Scientist: The target is an IPExxxVDY family protein from Flavobacteriales: MAKVKHYTLDEIVEDDFSLIAIHSSCEGYYLAFLLNSHCKSSFVQSKNSKVSKQQMDYPFESYEWIDPINGIEIRIISNKHLIFQDENQKGSSLFDLPKTKELYLVKDLKDVDYIIKIKTGIETQLLLDKMESIVQISYRYLIDQSQLNLDLIKT

The starting design is a 94-residue minibinder: MDILFELLELPDEEIQKINDILDKASEENKDDPEAQEKIKKLKELLEMVVEVKKDPAQGPFLLIYALKHGFISKEKAEKLKPVFDKEIEEEKKQ

Predicted structure:
């Protein structure tokens, strides 16, 4: 009878993940490459890297390491996405440059370049320690999730 | 201009000799920021080439890097992409 209260694991596990903040000037593809080389990971570019908000999809650049056999699910997600707002370009003055709006995956951490979401598969501190050899990462830390708006990450 | 193909054919020992030459060039040009940036990008390319030989699954990241920094033409990158895709598929069958 206790197994009759079986909850779907996906719905329960959504809030059970670790987040690493990454400060780096690298492009995302190069950061993913460096992680694969230094940390023995297998990140590839994600085919479905869109985040939906207010009926609009915002494609935060992302890379994924998913290995169901070994129980690994980890993503690298850009914390920033630029939107070019050119709806009002017609009739604008000569000095109206393309307007840009910055969207953040985690708005409270605007200075963070990338976020690594560890859903399962590797101890967070182990991955942090392996990143020490990557000189292109200027700063990295485990994110304290309490007090943060994580709505865009919990999908 | 399309040095990526030549680098992919070189043994790792020859790539290391190029890397050593770049280290000396970096020391000789330490006060030239433009030279330092060019040397940095070429050293990064060499590192990626060595790693892609060990792990062809990293090939797409190498191609993006080489295209962006002018180490391969778009025409040749389009020819090389299927080669990496084929090698990845052959590894999965083994």
């Amino acid at each position: 009878m206790a197994k009759v209260k079986h909850y779907t694991l996906d719905e329960i596990v959504e809030d059970d993940f670790s987040l690493i903040a990454i400060h780096s000037s690298c492009e995302g593809y190069y950061l993913a490459f460096l992680l694969n080389s230094h940390c023995k990971s297998s990140f590839v570019q994600s085919k479905n890297s869109k985040v939906s908000k207010q009926q609009m999809d915002y494609p935060f650049e992302s890379y994924e390491w998913i290995d169901p056999i070994n129980g690994i699910e980890i993503r690298i997600i850009s914390n920033k996405h630029l939107i070019f707002q050119d709806e009002n370009q017609k009739g604008s003055s000569l000095f109206d440059l393309p307007k840009t709006k910055e969207l953040y995956l985690v708005k409270d951490l605007k200075d963070v370049d990338y976020i690594i979401k560890i859903k399962t598969g590797i101890e967070t501190q182990l991955l942090l320690d392996k990143m020490e050899s990557i000189v292109q990462i200027s700063y990295r830390y485990l994110i304290d999730q309490s007090q943060l708006n994580l709505d865009l990450i919990k999908t | 201009m399309d040095i990526l193909f030549e680098l992919l054919e070189l043994p790792d020992e020859e790539i290391q000799k190029i890397n050593d030459i770049l280290d000396k060039a970096s020391e000789e040009n330490k006060d030239d920021p433009e030279a330092q940036e060019k040397i940095k990008k070429l050293k990064e390319l060499l590192e990626m080439v060595v790693e892609v030989k060990k792990d062809p699954a990293q090939g797409p990241f190498l191609l993006i890097y080489a295209l962006k920094h002018g180490f391969i033409s778009k025409e040749k990158a389009e020819k090389l992409k299927p080669v990496f895709d084929k090698e990845i598929e052959e590894e999965k069958k083994q």

Where do they meet?

Colleague: The site combines the target's helical stretch from Tyr29 to Ser37, loop residues Glu27 and Ser41 to Gln45, and strand residue Tyr63. The binder faces it with helices 3 and 4. All structures and binding effects here are predictions, with no binder made or assayed. Each candidate is compared with its parent, the best design so far.

Scientist: What does Met48Val do in helix 3?

Colleague: It is predicted to impair binding severely. Methionine rests against target Tyr30 and Phe33, whereas the valine candidate cannot be placed reliably. A short, branched side chain may fail to reach those rings.

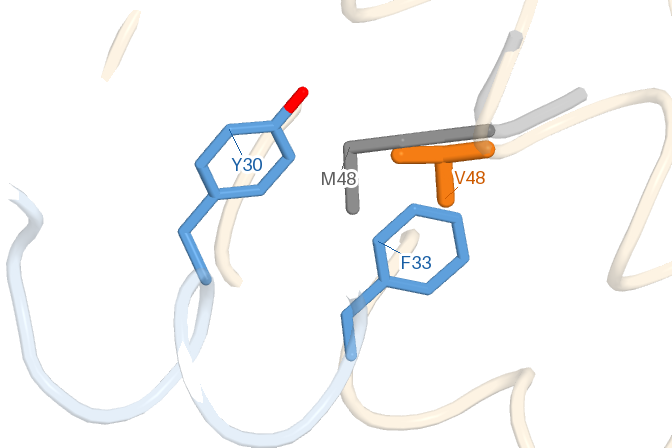
Met48Val beside target Tyr30 and Phe33, with the old side chain gray, the new orange and target residues blue. The close-ups each come from a single predicted structure, whose polar contacts are dashed; the text counts only contacts that most of the models share.

Scientist: And Glu51Arg, along the same helix?

Colleague: That candidate is predicted to bind more weakly. Arginine still touches target Phe33 and Ser37 and adds a hydrogen bond to Asn36's backbone. However, binder Gln58 loses its bond to Phe33's backbone, possibly a poor trade.

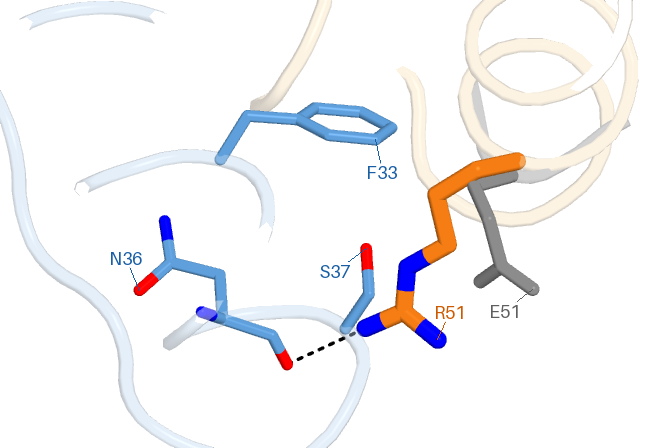
Glu51Arg with target Phe33, Asn36 and Ser37.

Scientist: What about Phe61Met in helix 4?

Colleague: It is predicted to diminish binding. Phenylalanine nestles among target Tyr29, Ala32, Phe33, Phe43, Val44 and Tyr63. Methionine misses Ala32 and Phe43, suggesting that a flexible chain fills this hydrophobic pocket less well. New contacts from binder Lys41 to target Glu27 and binder Val52 to target Phe33 apparently cannot compensate.

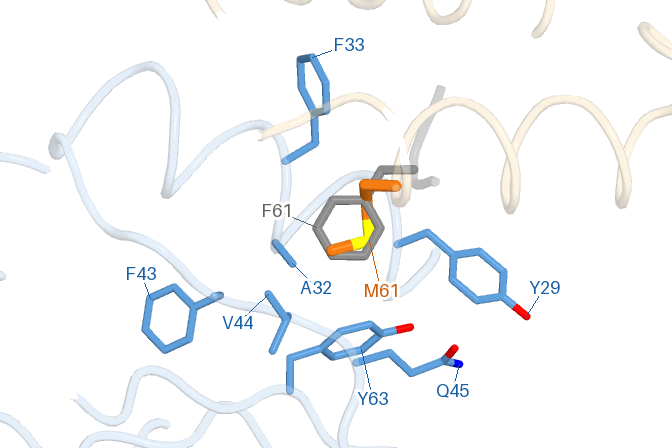
Phe61Met among target Tyr29, Ala32, Phe33 and Phe43.

Scientist: How does His69Tyr fare, further along helix 4?

Colleague: It is predicted to improve binding and is carried forward. Either residue only grazes target Tyr29, while binder Gln58 loses its bond to target Phe33's backbone and binder Lys68 leaves Tyr29. These contacts don't explain the gain.

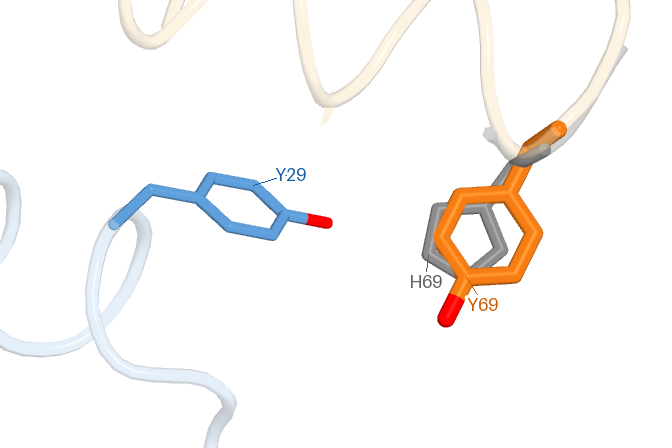
His69Tyr near target Tyr29.

Scientist: Suppose helix 4 takes Gln58Asn, Ile64Gln and Tyr65His together?

Colleague: This candidate is predicted to bind more tightly and becomes the parent. The shorter Asn58 retains contact with target Phe33 and a hydrogen bond to Asn36. Binder positions 64 and 65 still lie against target Tyr29, and His65 adds a hydrogen bond to it. That bond may help, but no mutation can be credited alone.

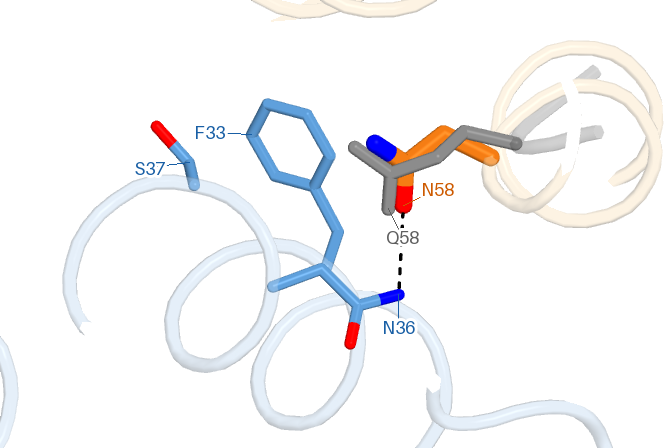
Gln58Asn with target Phe33, Asn36 and Ser37.

Scientist: What follows from Glu44His in helix 3, with Asn58Thr and Tyr69Phe?

Colleague: The combination is predicted to be damaging. His44 keeps contact with target Tyr30 and gains a hydrogen bond there, but Thr58 lacks the bond to target Asn36. Position 69 remains marginal. Binder Glu51 also loses target Ser37, and binder Phe61 loses target Phe43 and Val44, so the losses plausibly outweigh the gain.

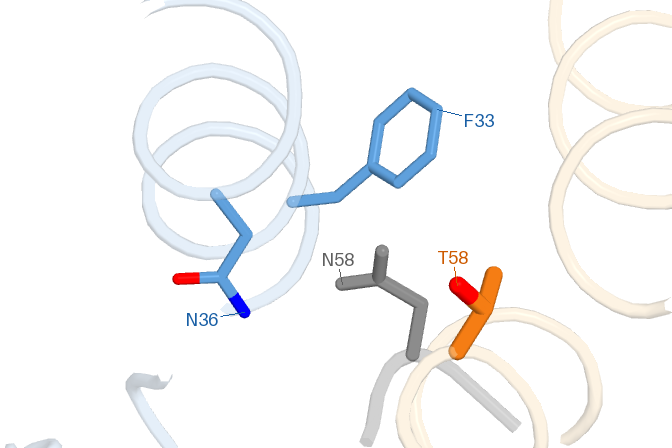
Asn58Thr with target Phe33 and Asn36.

Scientist: And Glu44Arg, Phe61Tyr and Lys68Met?

Colleague: Together they are predicted to diminish binding sharply. Arg44 gains a salt bridge to target Glu27 and a hydrogen bond to Tyr29, while Met68 trades lysine's Glu27 bridge for contact with Tyr29. Tyr61 hydrogen-bonds to target Phe43's backbone but loses the packing against Phe43 and Val44. Its hydroxyl may disturb the pocket, though the effects aren't separable.

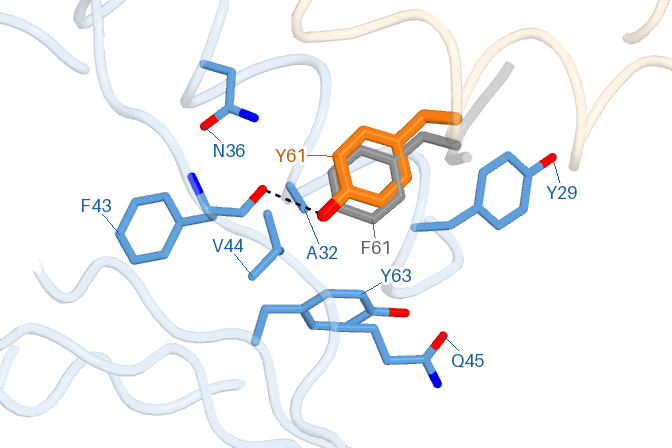
Phe61Tyr among target Tyr29, Phe43, Val44 and Tyr63.

Scientist: What does Phe61Ile do alone?

Colleague: The candidate is predicted to bind far more weakly. Isoleucine keeps target Tyr29, Ala32 and Phe33 but loses Phe43, Val44 and Tyr63. Hydrophobicity without the ring's reach seems insufficient.

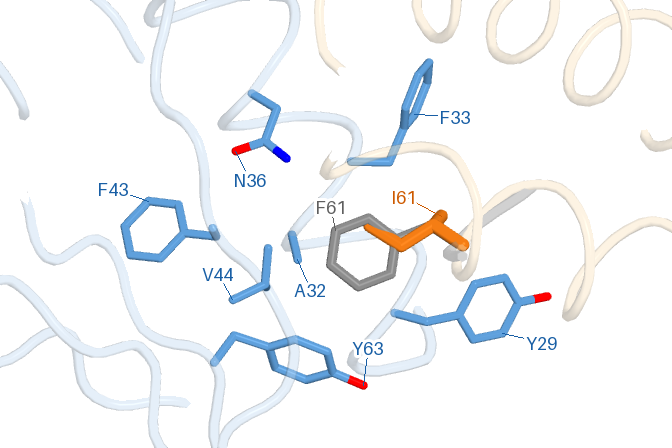
Phe61Ile among target Tyr29, Phe33, Phe43 and Tyr63.

Scientist: How about Glu44Gln, Phe61Tyr and Gln64Lys?

Colleague: They are predicted to impair binding. Gln44 and Lys64 preserve contact with target Tyr30 and Tyr29, respectively. Tyr61 exchanges packing against target Phe43 and Val44 for hydrogen bonds to the Phe43 and Gln45 backbones. Polar bonds may not repay the lost packing, but the other mutations could contribute.

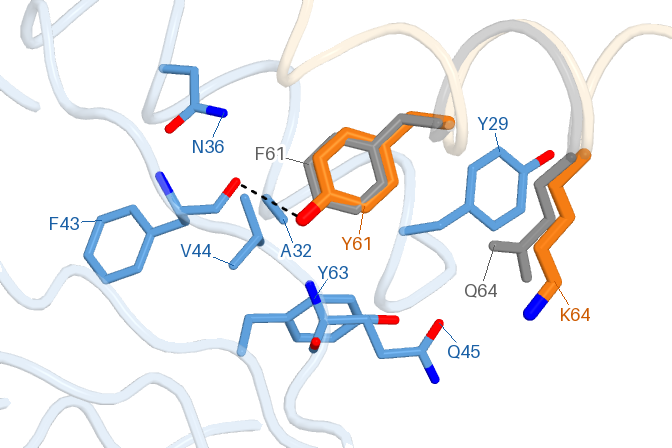
Phe61Tyr and Gln64Lys with target Tyr29, Phe43, Val44 and Gln45.

Scientist: And Phe61Val?

Colleague: It is predicted to be highly damaging. No dependable bound arrangement emerges, so the new contacts are unknown. Valine is probably too small to span the pocket as phenylalanine does.

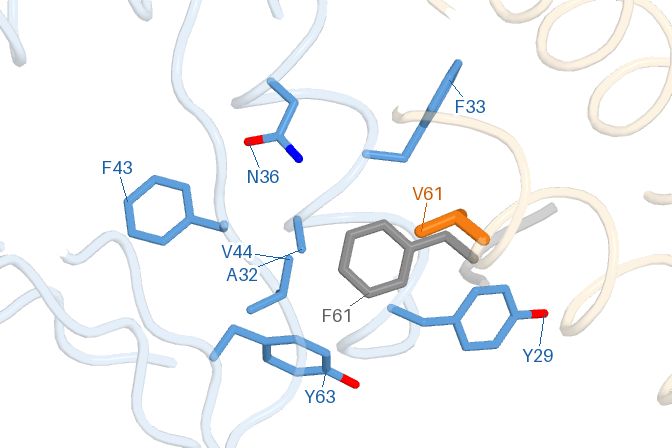
Phe61Val among target Tyr29, Phe33, Phe43 and Tyr63.

Scientist: What happens with Phe61Trp, Gln64His and Lys68Glu?

Colleague: This candidate is predicted to bind much more weakly. Trp61 retains the pocket contacts and His64 still meets target Tyr29. But Glu68 puts a negative charge beside target Glu27, where lysine makes a salt bridge, and binder Asn58 loses its bond to target Asn36. Repulsion and bulk may both matter.

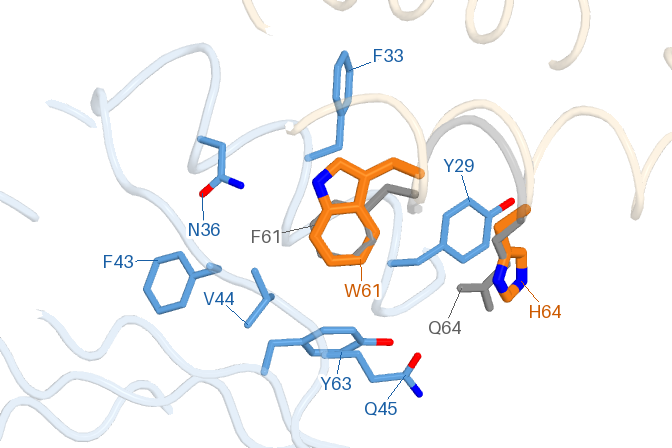
Phe61Trp and Gln64His with target Tyr29, Phe33 and Asn36.

Scientist: Back in helix 3, what about Glu47Phe?

Colleague: It is predicted to be tolerated, with little change, so the parent stays. Phenylalanine keeps contact with target Phe33 but gives up glutamate's hydrogen bond to Tyr30. Binder Glu51 gains one to target Ser37, perhaps balancing that loss.

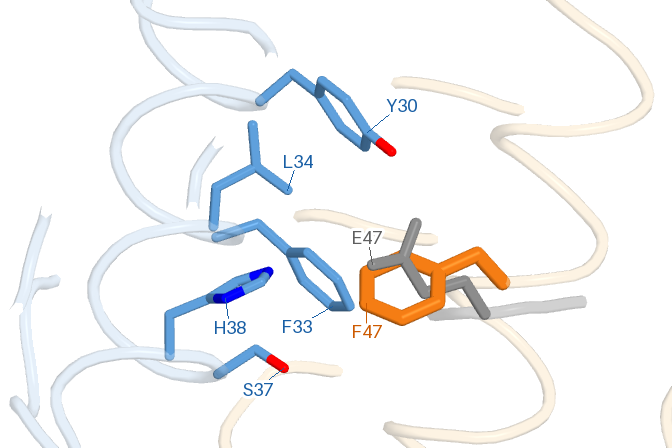
Glu47Phe with target Tyr30, Phe33 and Ser37.

Scientist: And Phe61Trp by itself?

Colleague: It is predicted to impair binding greatly. The larger ring loses target Phe43, binder Glu51 parts from target Ser37, and binder Asn58 again loses its bond to target Asn36. Tryptophan may wedge the neighboring surfaces apart, even with Lys68 intact.

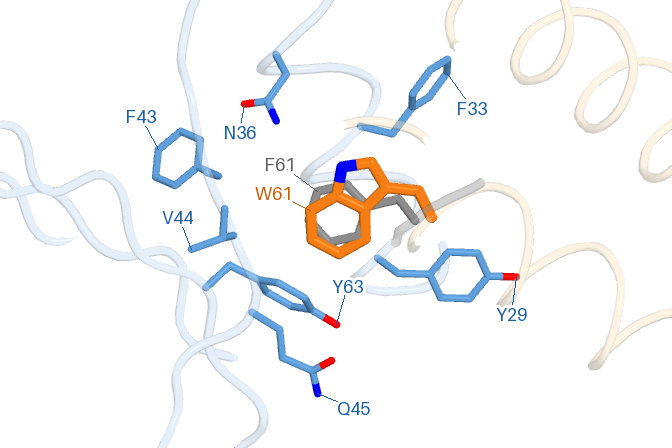
Phe61Trp among target Phe33, Asn36, Phe43 and Tyr63.

Scientist: What does Asp55Asn do in the loop before helix 4?

Colleague: It is predicted to boost binding, making this the new parent. Aspartate merely brushes target Ser41 and Ser42, whereas asparagine hydrogen-bonds to Ser41's backbone and to Ser42. Unlike a carboxylate, an amide can donate hydrogen bonds, which likely suits this target loop.

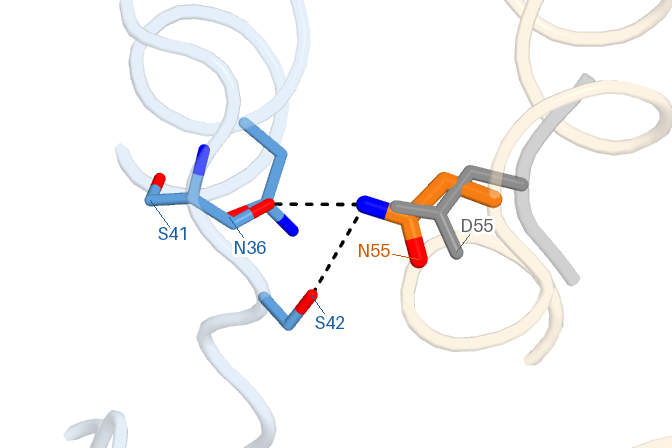
Asp55Asn with target Asn36, Ser41 and Ser42.

Scientist: And Gln94Leu, at the binder's C-terminus?

Colleague: Predicted binding is essentially unchanged, and the mutation isn't kept. Neither residue makes lasting contact with the target.

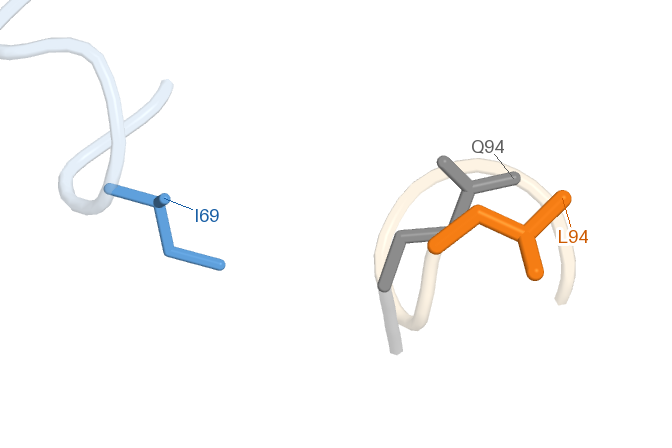
Gln94Leu with target Ile69.

Scientist: How about Gln64Ile and His65Tyr, with Ile88Leu in helix 5?

Colleague: They are predicted to be tolerated without benefit, so the parent stands. Positions 64 and 65 still meet target Tyr29, but Tyr65 swaps histidine's hydrogen bond for contact with target Tyr30. Leu88 newly reaches target Val44. Extra packing may offset the missing bond.

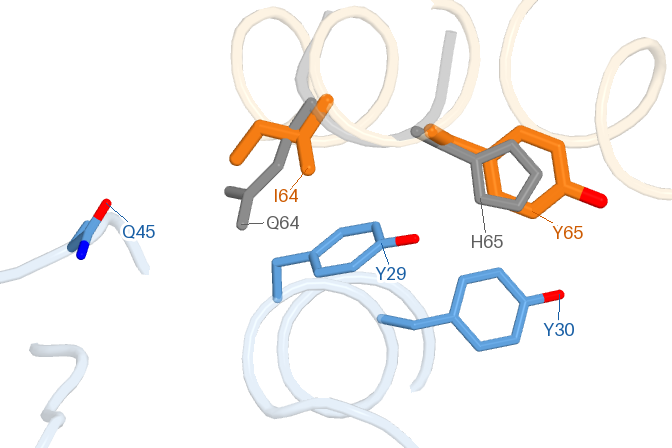
His65Tyr and Gln64Ile with target Tyr29, Tyr30 and Gln45.

Scientist: What about Ala57Ile in helix 4?

Colleague: It is predicted to leave binding about the same and isn't adopted. Isoleucine keeps target Ser42 and adds Val44, but binder Asn55 loses its bond to target Ser41's backbone, possibly canceling any benefit.

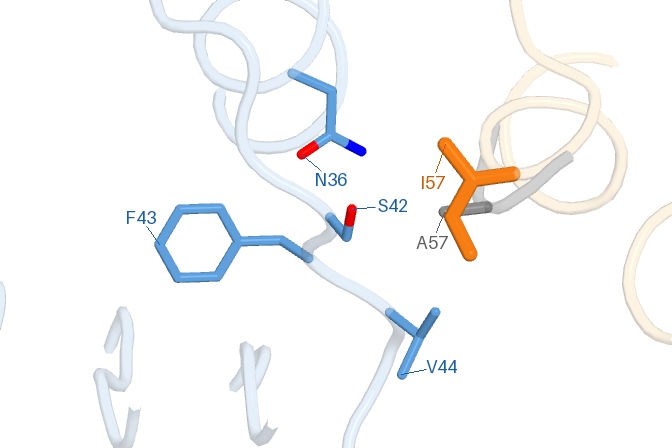
Ala57Ile with target Ser42, Phe43 and Val44.

Scientist: Which design comes out best overall?

Colleague: The one carrying Asp55Asn, Gln58Asn, Ile64Gln, Tyr65His and His69Tyr. It has a confidently modelled interface and is predicted to bind far more tightly than the start: MDILFELLELPDEEIQKINDILDKASEENKDDPEAQEKIKKLKELLEMVVEVKKNPANGPFLLQHALKYGFISKEKAEKLKPVFDKEIEEEKKQ

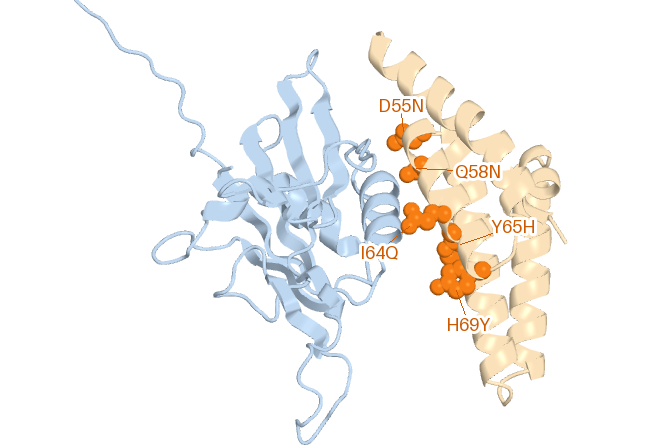
The final complex, with the target pale blue, the binder pale orange and side chains that differ from the start as orange spheres.

Scientist: So what does this target want from a binder?

Colleague: The predictions favor a closely fitted hydrophobic center: binder Phe61 in the pocket between the target's helix, loop and strand, and binder Met48 against target Tyr30 and Phe33.

Around that center they favor polar partners: Asn55 for target Ser41 and Ser42, Asn58 for target Asn36, and positive Lys68 for target Glu27. Binder Gln64 and His65 cover target Tyr29, although isoleucine and tyrosine do about as well alongside Leu88. Evidence for positions 58, 64, 65 and 68 comes only from combined mutations, and binder Tyr69 is favored for no evident structural reason.

The predictions argue against smaller aliphatic residues or tryptophan at 61, valine at 48 and arginine at 51, and less certainly against tyrosine at 61 or a negative charge at 68. They favor adding hydrogen bonds at the rim while leaving the central packing undisturbed.